Designing a minibinder against mouse Ephrin-A1

The target was Ephrin-A1 from Mus musculus, with this sequence: ADRHIVFWNSSNPKFREEDYTVHVQLNDYLDIICPHYEDDSVADAAMERYTLYMVEHQEYVACQPQSKDQVRWNCNRPSAKHGPEKLSEKFQRFTPFILGKEFKEGHSYYYISKPIYHQESQCLKLKVTVNGKITHNPQAHVNPQEKRLQADDPEVQVLHSIGYS

The binder started from this sequence: DDDDEDELEWMKNQMRQLQQRLLEIIADGGSDSERKLRRLLREIAAFARYMRAFLRRIARSRAAAQ

The two are predicted to dock like this:
Amino acid sequence: ADRHIVFWNSSNPKFREEDYTVHVQLNDYLDIICPHYEDDSVADAAMERYTLYMVEHQEYVACQPQSKDQVRWNCNRPSAKHGPEKLSEKFQRFTPFILGKEFKEGHSYYYISKPIYHQESQCLKLKVTVNGKITHNPQAHVNPQEKRLQADDPEVQVLHSIGYS
Amino acid sequence: DDDDEDELEWMKNQMRQLQQRLLEIIADGGSDSERKLRRLLREIAAFARYMRAFLRRIARSRAAAQ
């Protein structure tokens, strides 16, 4: 199993990309690293702090969570003496306890943040895709109808859907 | 090995998440705090059983390698 790392701060250029996406396999780990400042050169009021949410696609597009129940972690200790705090996810299909999160192959999961005290005009958001098996039935999948590619284009339907796994 | 270390690191982070939830329940003090606390205590117990099972599997793996 692999461990993936995302640094959650406004300086990370990946967040300026339209669809920052991390691809994982089932049972991989992801560490989302909170902002952390080791010295006194950054004023406390300027330190970035975030509430991290796991949300549905609509909320990810809008960069707006629906409820406090979606909170996954509070990045609110940017000067912790032990180093940066983090949210660690394991992308397991089944969890050993009720509050654990279950993840499915072929599905995507979405994280967004809201600043706690600082101003932030940029929406920091992340898509995580759990790689899955590709079916040989290309018709029922999520992507064919959202694009300008028409469902009745036979070349696109066959080749595009099974071209790579 | 490396998978065991990743799992241990993940387990430590889960304990921090449980601690944060406890502190939130205490700070909120709302009408459902008792119910939320009981639910959280059940989760802590389940997680402790998971940790114990993990440690036993590691011990068995090391004994088999001798």
């Amino acid at each position: 199993a692999d461990r993936h790392i995302v640094f959650w701060n406004s300086s990370n250029p990946k967040f300026r990309e339209e669809d920052y996406t991390v691809h994982v396999q089932l049972n991989d780990y992801l560490d989302i690293i909170c902002p952390h400042y080791e010295d006194d050169s950054v004023a406390d009021a300027a330190m970035e702090r975030y509430t991290l949410y796991m949300v549905e696609h609509q909320e990810y597009v809008a960069c707006q969570p629906q409820s406090k129940d979606q909170v996954r972690w509070n990045c609110n200790r940017p000067s912790a003496k032990h180093g940066p705090e983090k949210l660690s996810e394991k992308f397991q299909r089944f969890t050993p306890f009720i509050l654990g999160k279950e993840f499915k192959e072929g599905h995507s999961y979405y994280y967004i943040s809201k600043p706690i005290y600082h101003q932030e005009s940029q929406c920091l958001k992340l898509k995580v895709t759990v790689n899955g098996k590709i079916t040989h039935n290309p018709q029922a999948h999520v992507n064919p109808q959202e694009k300008r590619l028409q469902a009745d284009d036979p070349e696109v339907q066959v080749l595009h859907s099974i071209g790579y796994s | 090995d490396d998978d065991d270390e990743d799992e241990l690191e993940w387990m430590k982070n889960q304990m921090r998440q449980l601690q944060q939830r406890l502190l939130e329940i205490i700070a909120d003090g709302g009408s459902d705090s008792e119910r939320k606390l009981r639910r959280l205590l059940r989760e802590i117990a389940a997680f402790a059983r998971y940790m114990r099972a993990f440690l036993r599997r590691i011990a068995r793996s090391r004994a088999a390698a001798q």

Every structure and binding effect described here was computed, and none was measured.

In the first trial, Q20R, predicted affinity held steady. On the binder's first helix, Gln20 had rested against the target's Trp73 and hydrogen-bonded to the backbone of Asn74. In a shifted pose, arginine did both, adding a hydrogen bond to target Asn76 and a salt bridge to Glu85. These extra polar contacts brought no evident benefit, so the starting design remained the parent, the best design so far on which each trial was built.

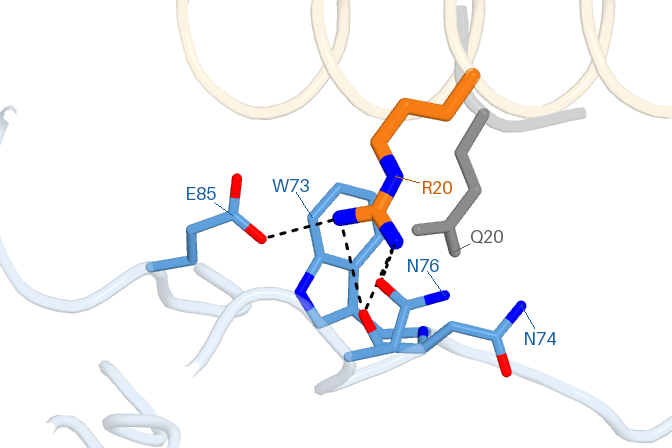
Q20R is shown with the old binder laid onto the new pose, the old side chain in gray, the new in orange, and target Trp73, Asn74, Asn76 and Glu85 in blue. The close-ups each come from a single predicted structure, whose polar contacts are dashed; only those that persist from model to model count as bonds in the text.

For Q17F, the predicted effect on binding was a decrease. One turn back along the helix, Gln17 had lain against target Trp73. The phenylalanine ring met Arg72 instead, and the start of the helix lost contacts with target Ala1 and Arg3. A rigid ring may have disturbed the seating of the helix, and the change was dropped.

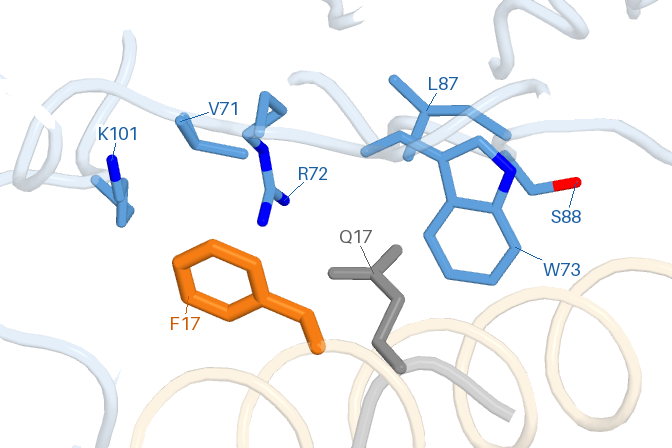
Q17F is shown among target Val71, Arg72, Trp73, Leu87 and Ser88.

The E7Y variant was predicted to bind more strongly than the parent. Early in the first helix, Glu7 had formed a hydrogen bond with target Tyr29 and a salt bridge with Lys90. As the pose shifted, tyrosine packed against target Lys90 and Glu155, with a backbone hydrogen bond to Tyr29. An aromatic ring can lie along the hydrocarbon part of a lysine, which may have outweighed the lost charge pair. This variant became the parent.

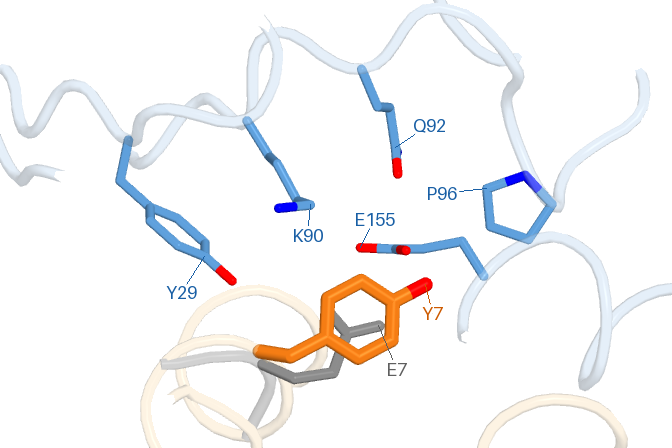
E7Y is shown near target Tyr29, Lys90 and Glu155, with the old binder laid onto the new pose.

With Q20A, R39W and Y50M together, predicted affinity declined sharply. Ala20 still touched target Trp73 but lost the glutamine's contacts with Asn74. On the second helix, Trp39 leaned on target Leu99 as arginine had, while Met50 kept the tyrosine's contacts with target Pro96 and Phe97 but not Val158. The binder also moved, and no single change could be blamed. None was kept.

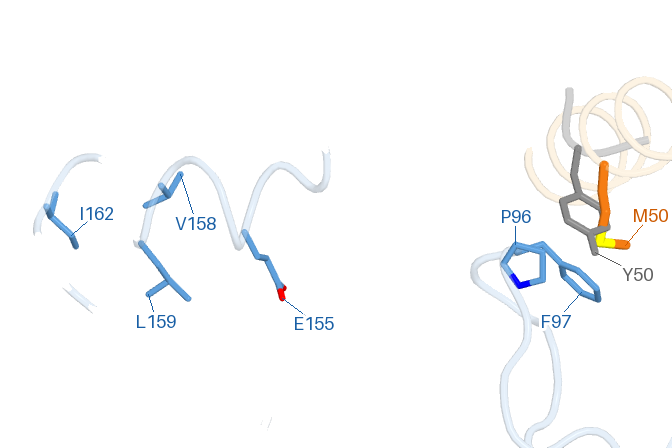
Y50M is shown with target Pro96, Phe97, Val158 and their neighbors.

For D6V, the prediction was essentially no difference in binding. Near the start of the first helix, Asp6 had paired with target Arg3 and touched Tyr29. Valine retained only the Tyr29 contact, while a shift brought the second helix to target Ser161 and Tyr164. The salt bridge seemed dispensable, or at least replaceable, and the parent stood.

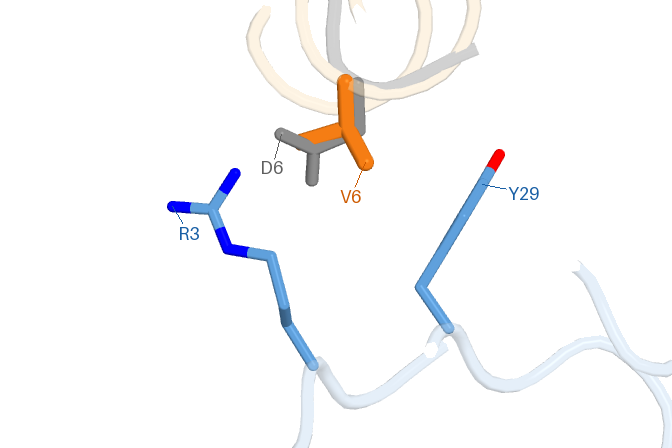
D6V is shown beside target Arg3 and Tyr29.

The D6W variant was predicted to bind less strongly than the parent. Tryptophan also gave up the salt bridge to target Arg3, and it spread over Tyr29, Ser88, Glu89 and Lys90 in a different binding pose. That was the patch the binder's Trp10 had occupied, so the new ring may have competed with an existing anchor. Asp6 stayed.

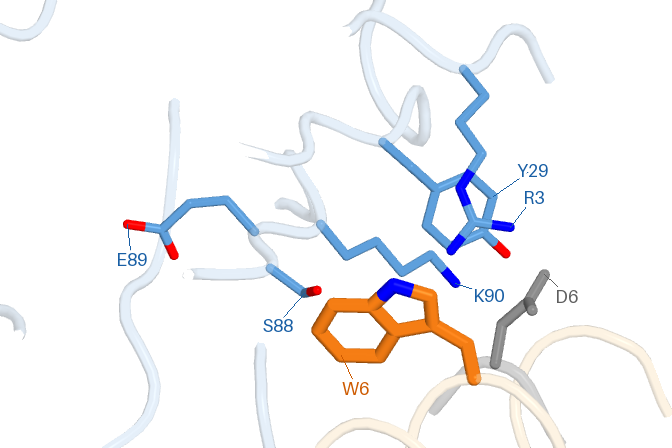
D6W is shown with target Arg3, Tyr29, Ser88, Glu89 and Lys90.

With R49W, modelled affinity stayed level. Arg49, on the second helix, had only grazed target Ile162, and tryptophan found no lasting partner. A large hydrophobic side chain presumably had little to offer at the fringe of the interface, and it was not adopted.

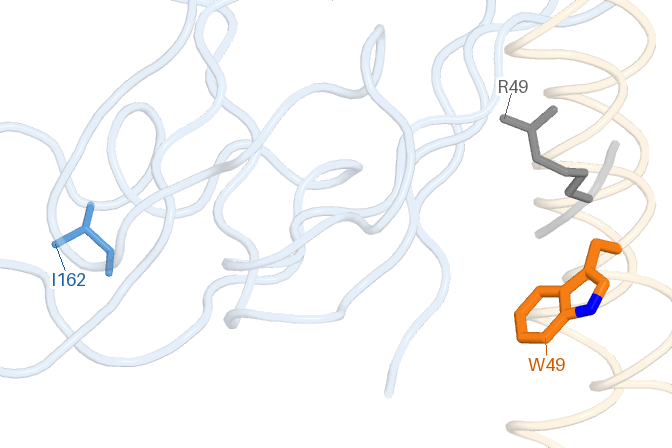
R49W is shown with target Ile162.

For the combination of N13Y, Y50I and F54Y, the computed effect on binding was negligible. On the first helix, Asn13 had hydrogen-bonded to the backbone of a target strand at Lys86 and Ser88, and tyrosine kept only the Lys86 bond. On the second helix, Ile50 stayed on target Phe97 but exchanged Pro96 and Val158 for Leu159 and Tyr164, while Tyr54 added a bond to the backbone of target Glu155. Gains and losses may have cancelled, and the parent was retained.

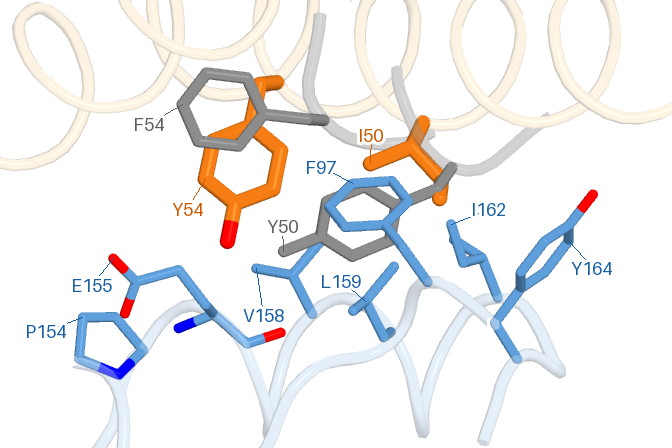
Y50I and F54Y are shown with target Phe97, Glu155, Val158, Leu159 and Tyr164.

The N13S variant was expected to bind about as strongly as the parent. The shorter serine kept the hydrogen bond to the backbone of target Ser88 but no longer reached Lys86 or Leu87. A small polar residue apparently sufficed against this strand, though Asn13 was carried forward.

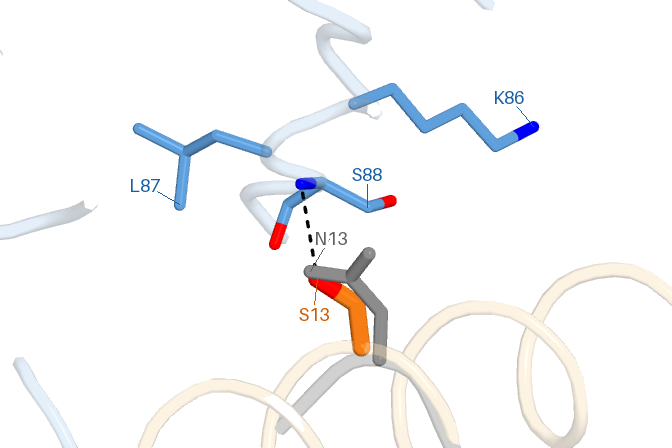
N13S is shown against target Lys86, Leu87 and Ser88.

With D6E, predicted affinity was about the same. Glutamate preserved both the salt bridge to target Arg3 and the contact with Tyr29. The site seemed to accommodate a slightly longer, flexible acid without rewarding it, and the parent kept its aspartate.

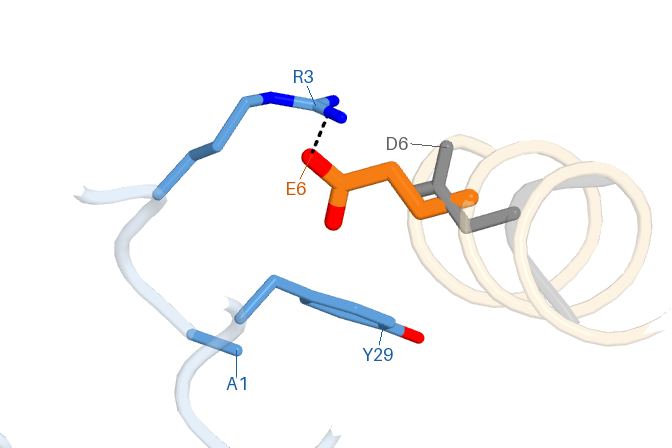
D6E is shown beside target Ala1, Arg3 and Tyr29.

For W10Y, the prediction was a slight increase in binding. On the first helix, tyrosine covered the same target residues as tryptophan: Tyr29, Ser88, Glu89, Lys90 and Phe97. The pose adjusted, bringing binder Tyr7 and Met11 against target Phe97 and breaking the salt bridge between binder Arg16 and target Glu85. The smaller ring may have let the helix settle a little better. This variant, with tyrosines at 7 and 10, became the parent.

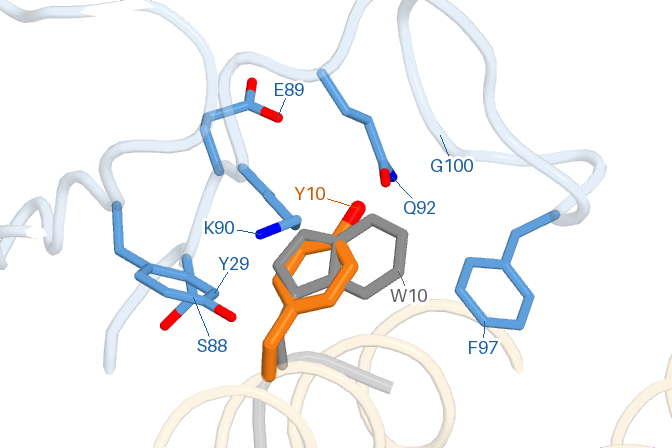
W10Y is shown among target Tyr29, Ser88, Glu89, Lys90 and Phe97.

The D6F variant was predicted to bind far less strongly than the parent. Asp6 had held target Arg3 through a salt bridge and a backbone hydrogen bond, and had touched Tyr29. With phenylalanine, the binder could not be placed reliably, so there were no new contacts to interpret. Together with D6W, this suggested that position 6 tolerated aromatic bulk poorly. The change was discarded.

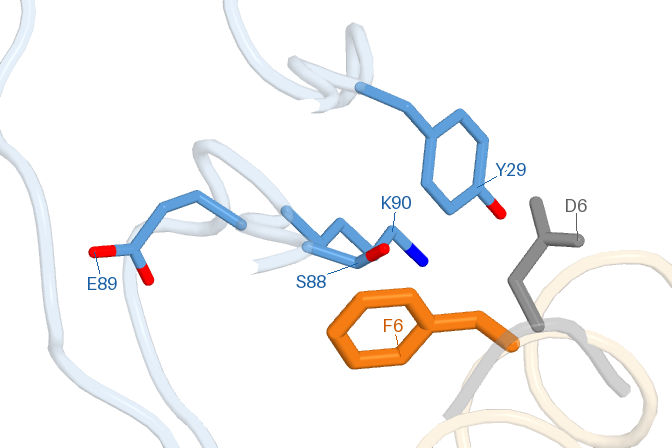
D6F is shown near target Tyr29, Ser88, Glu89 and Lys90, with the old binder laid onto the new pose.

With Y7E, R16E and F47L together, computed affinity declined. Glu7 regained its salt bridge to target Lys90 but lost the tyrosine's contact with Phe97. Glu16, on the first helix, rested on target Trp73 as arginine had, and Leu47, on the second, replaced phenylalanine against target Phe97. Binder Met11 and Leu18 lost touch with target Phe97 and Leu99, respectively. Thinner hydrophobic packing on that loop was a possible cause, though no change was isolated. The parent stood.

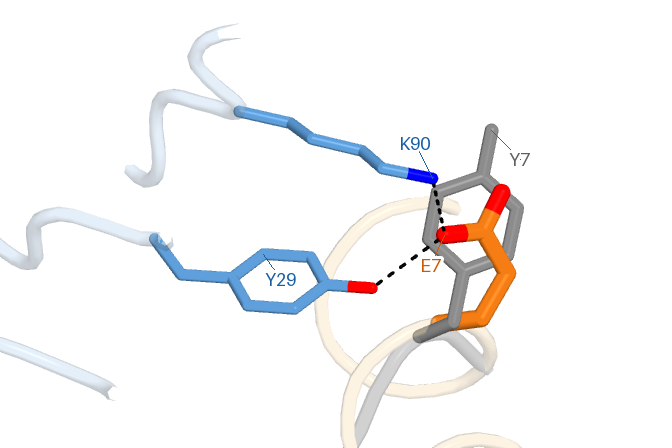
Y7E is shown with target Tyr29 and Lys90, with the old binder laid onto the new pose.

For Y7E, R16E and L18F together, the predicted effect on binding was an increase. Glu7 again bonded to target Tyr29 and Lys90, and Glu16 again lay on Trp73. On the first helix, Leu18 had packed against target Leu99, whereas Phe18 only brushed Phe97, so its own contacts did not explain the gain. The pose shifted, however, and binder Gln14 and Glu43 came against target Phe97. This variant differed from the previous one only in having phenylalanine instead of leucine at 18 and 47, so either ring, or both, could have made the difference. It became the parent.

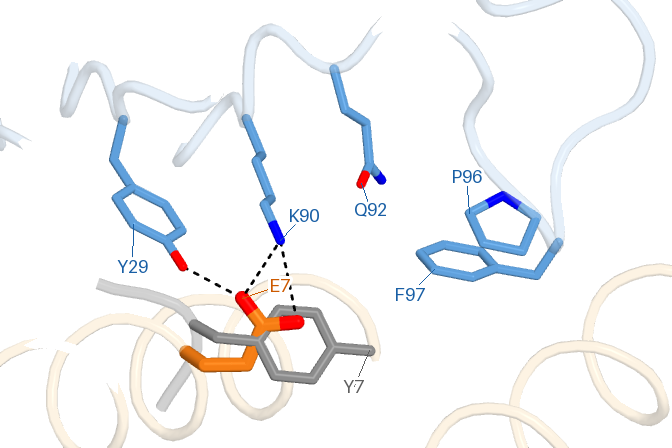
Y7E is shown with target Tyr29, Lys90, Gln92, Pro96 and Phe97.

The Y10W variant was predicted to bind about as well as this new parent. Tryptophan covered the same patch as tyrosine, although binder Asp28 lost a salt bridge to target Lys68 and binder Glu43 left target Phe97. The earlier slight preference for tyrosine thus seemed to depend on its surroundings. Tyr10 stayed.

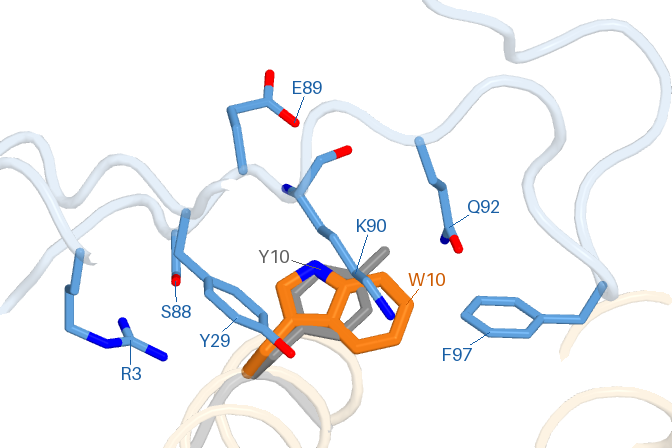
Y10W is shown among target Tyr29, Ser88, Glu89, Lys90 and Phe97.

With Y10W, E24Q and F47L together, modelled affinity held steady. Trp10 added target Thr95 to the usual patch. Late in the first helix, Gln24 scarcely reached target Asn74, to which glutamate had hydrogen-bonded. Leu47 remained on target Phe97, while binder Phe18 and Arg49 picked up target Ile98 and Val158, respectively. Leucine at 47 therefore appeared tolerable in this company, perhaps because other contacts compensated. The parent was unchanged.

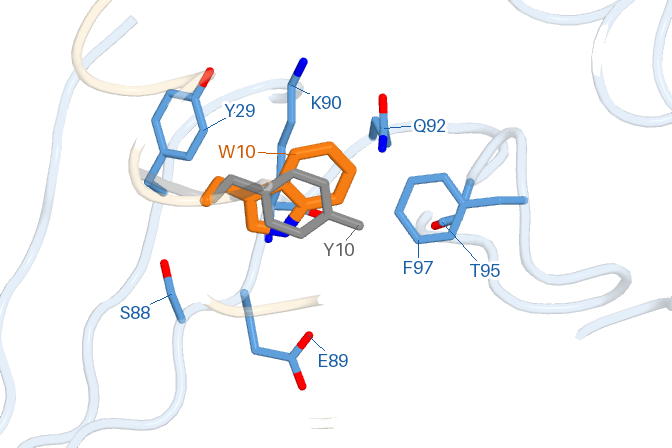
Y10W is shown near target Tyr29, Lys90, Thr95 and Phe97, with the old binder laid onto the new pose.

For F47I, the prediction was a large decrease in binding. Isoleucine still touched target Phe97, as phenylalanine had, but binder Tyr10 lost that same residue, and binder Gln17 lost contacts with target Arg72 and Leu87. Isoleucine branches close to the backbone and has no flat face, so a poorer fit on the second helix may have unsettled the first as well. Phe47 was kept.

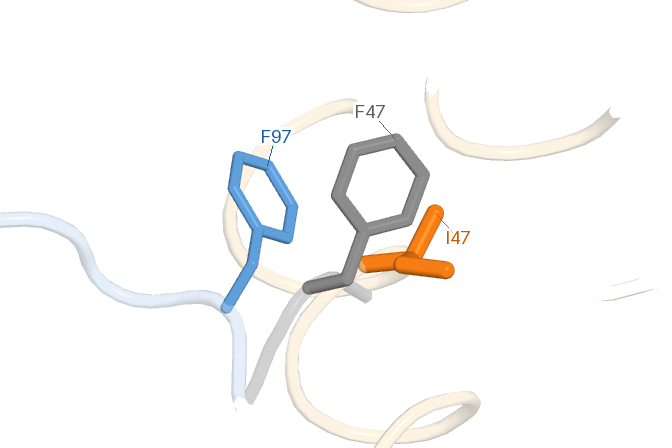
F47I is shown against target Phe97.

The best design overall was therefore the one from the trial of Y7E, R16E and L18F. Because position 7 had returned to glutamate, it differed from the start only by W10Y, R16E and L18F. It was predicted to bind far better than the starting design, and its interface was modelled with confidence.

Its sequence was: DDDDEDELEYMKNQMEQFQQRLLEIIADGGSDSERKLRRLLREIAAFARYMRAFLRRIARSRAAAQ

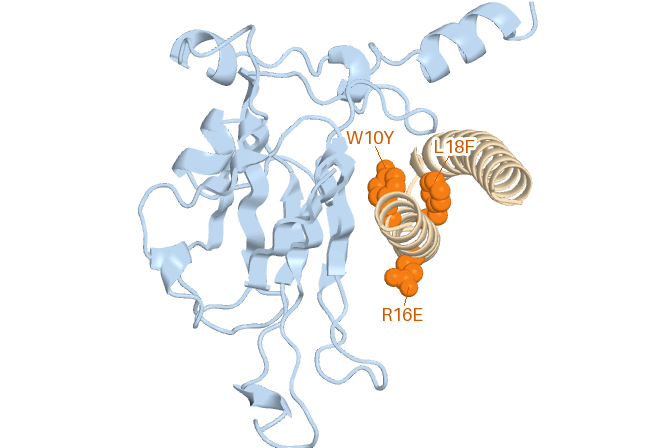
The whole final complex is shown with the target in pale blue, the binder in pale orange, and the side chains that differ from the start as orange spheres.

Taken together, the predictions favored a binder that held the target's strands with its first helix and the loop around target Phe97 with both. Binder position 10 bridged these surfaces with an aromatic ring, either tyrosine or tryptophan. On the second helix, Glu43, Ala46, Phe47 and Tyr50 gathered around target Phe97. Phenylalanine was the safest choice at 47, where leucine gave mixed results in combinations. Glu16 and Phe18 belonged to the favored design, but neither was tested alone.

Along the first helix, the favored design set the acids Asp6, Glu7, Glu9 and Asp28 opposite target Arg3, Lys90, Lys86 and Lys68, although tyrosine had done better at 7 in the starting design, and valine or glutamate served at 6. The binder's polar Asn13, Gln17 and Gln20 bonded to the target's backbone, with serine acceptable at 13 and arginine at 20. The predictions argued against aromatic bulk at 6, phenylalanine at 17, isoleucine at 47, and the combination of Q20A, R39W and Y50M. Extra contacts alone often brought no predicted gain, and what seemed to count more was a side chain whose shape let both helices stay seated.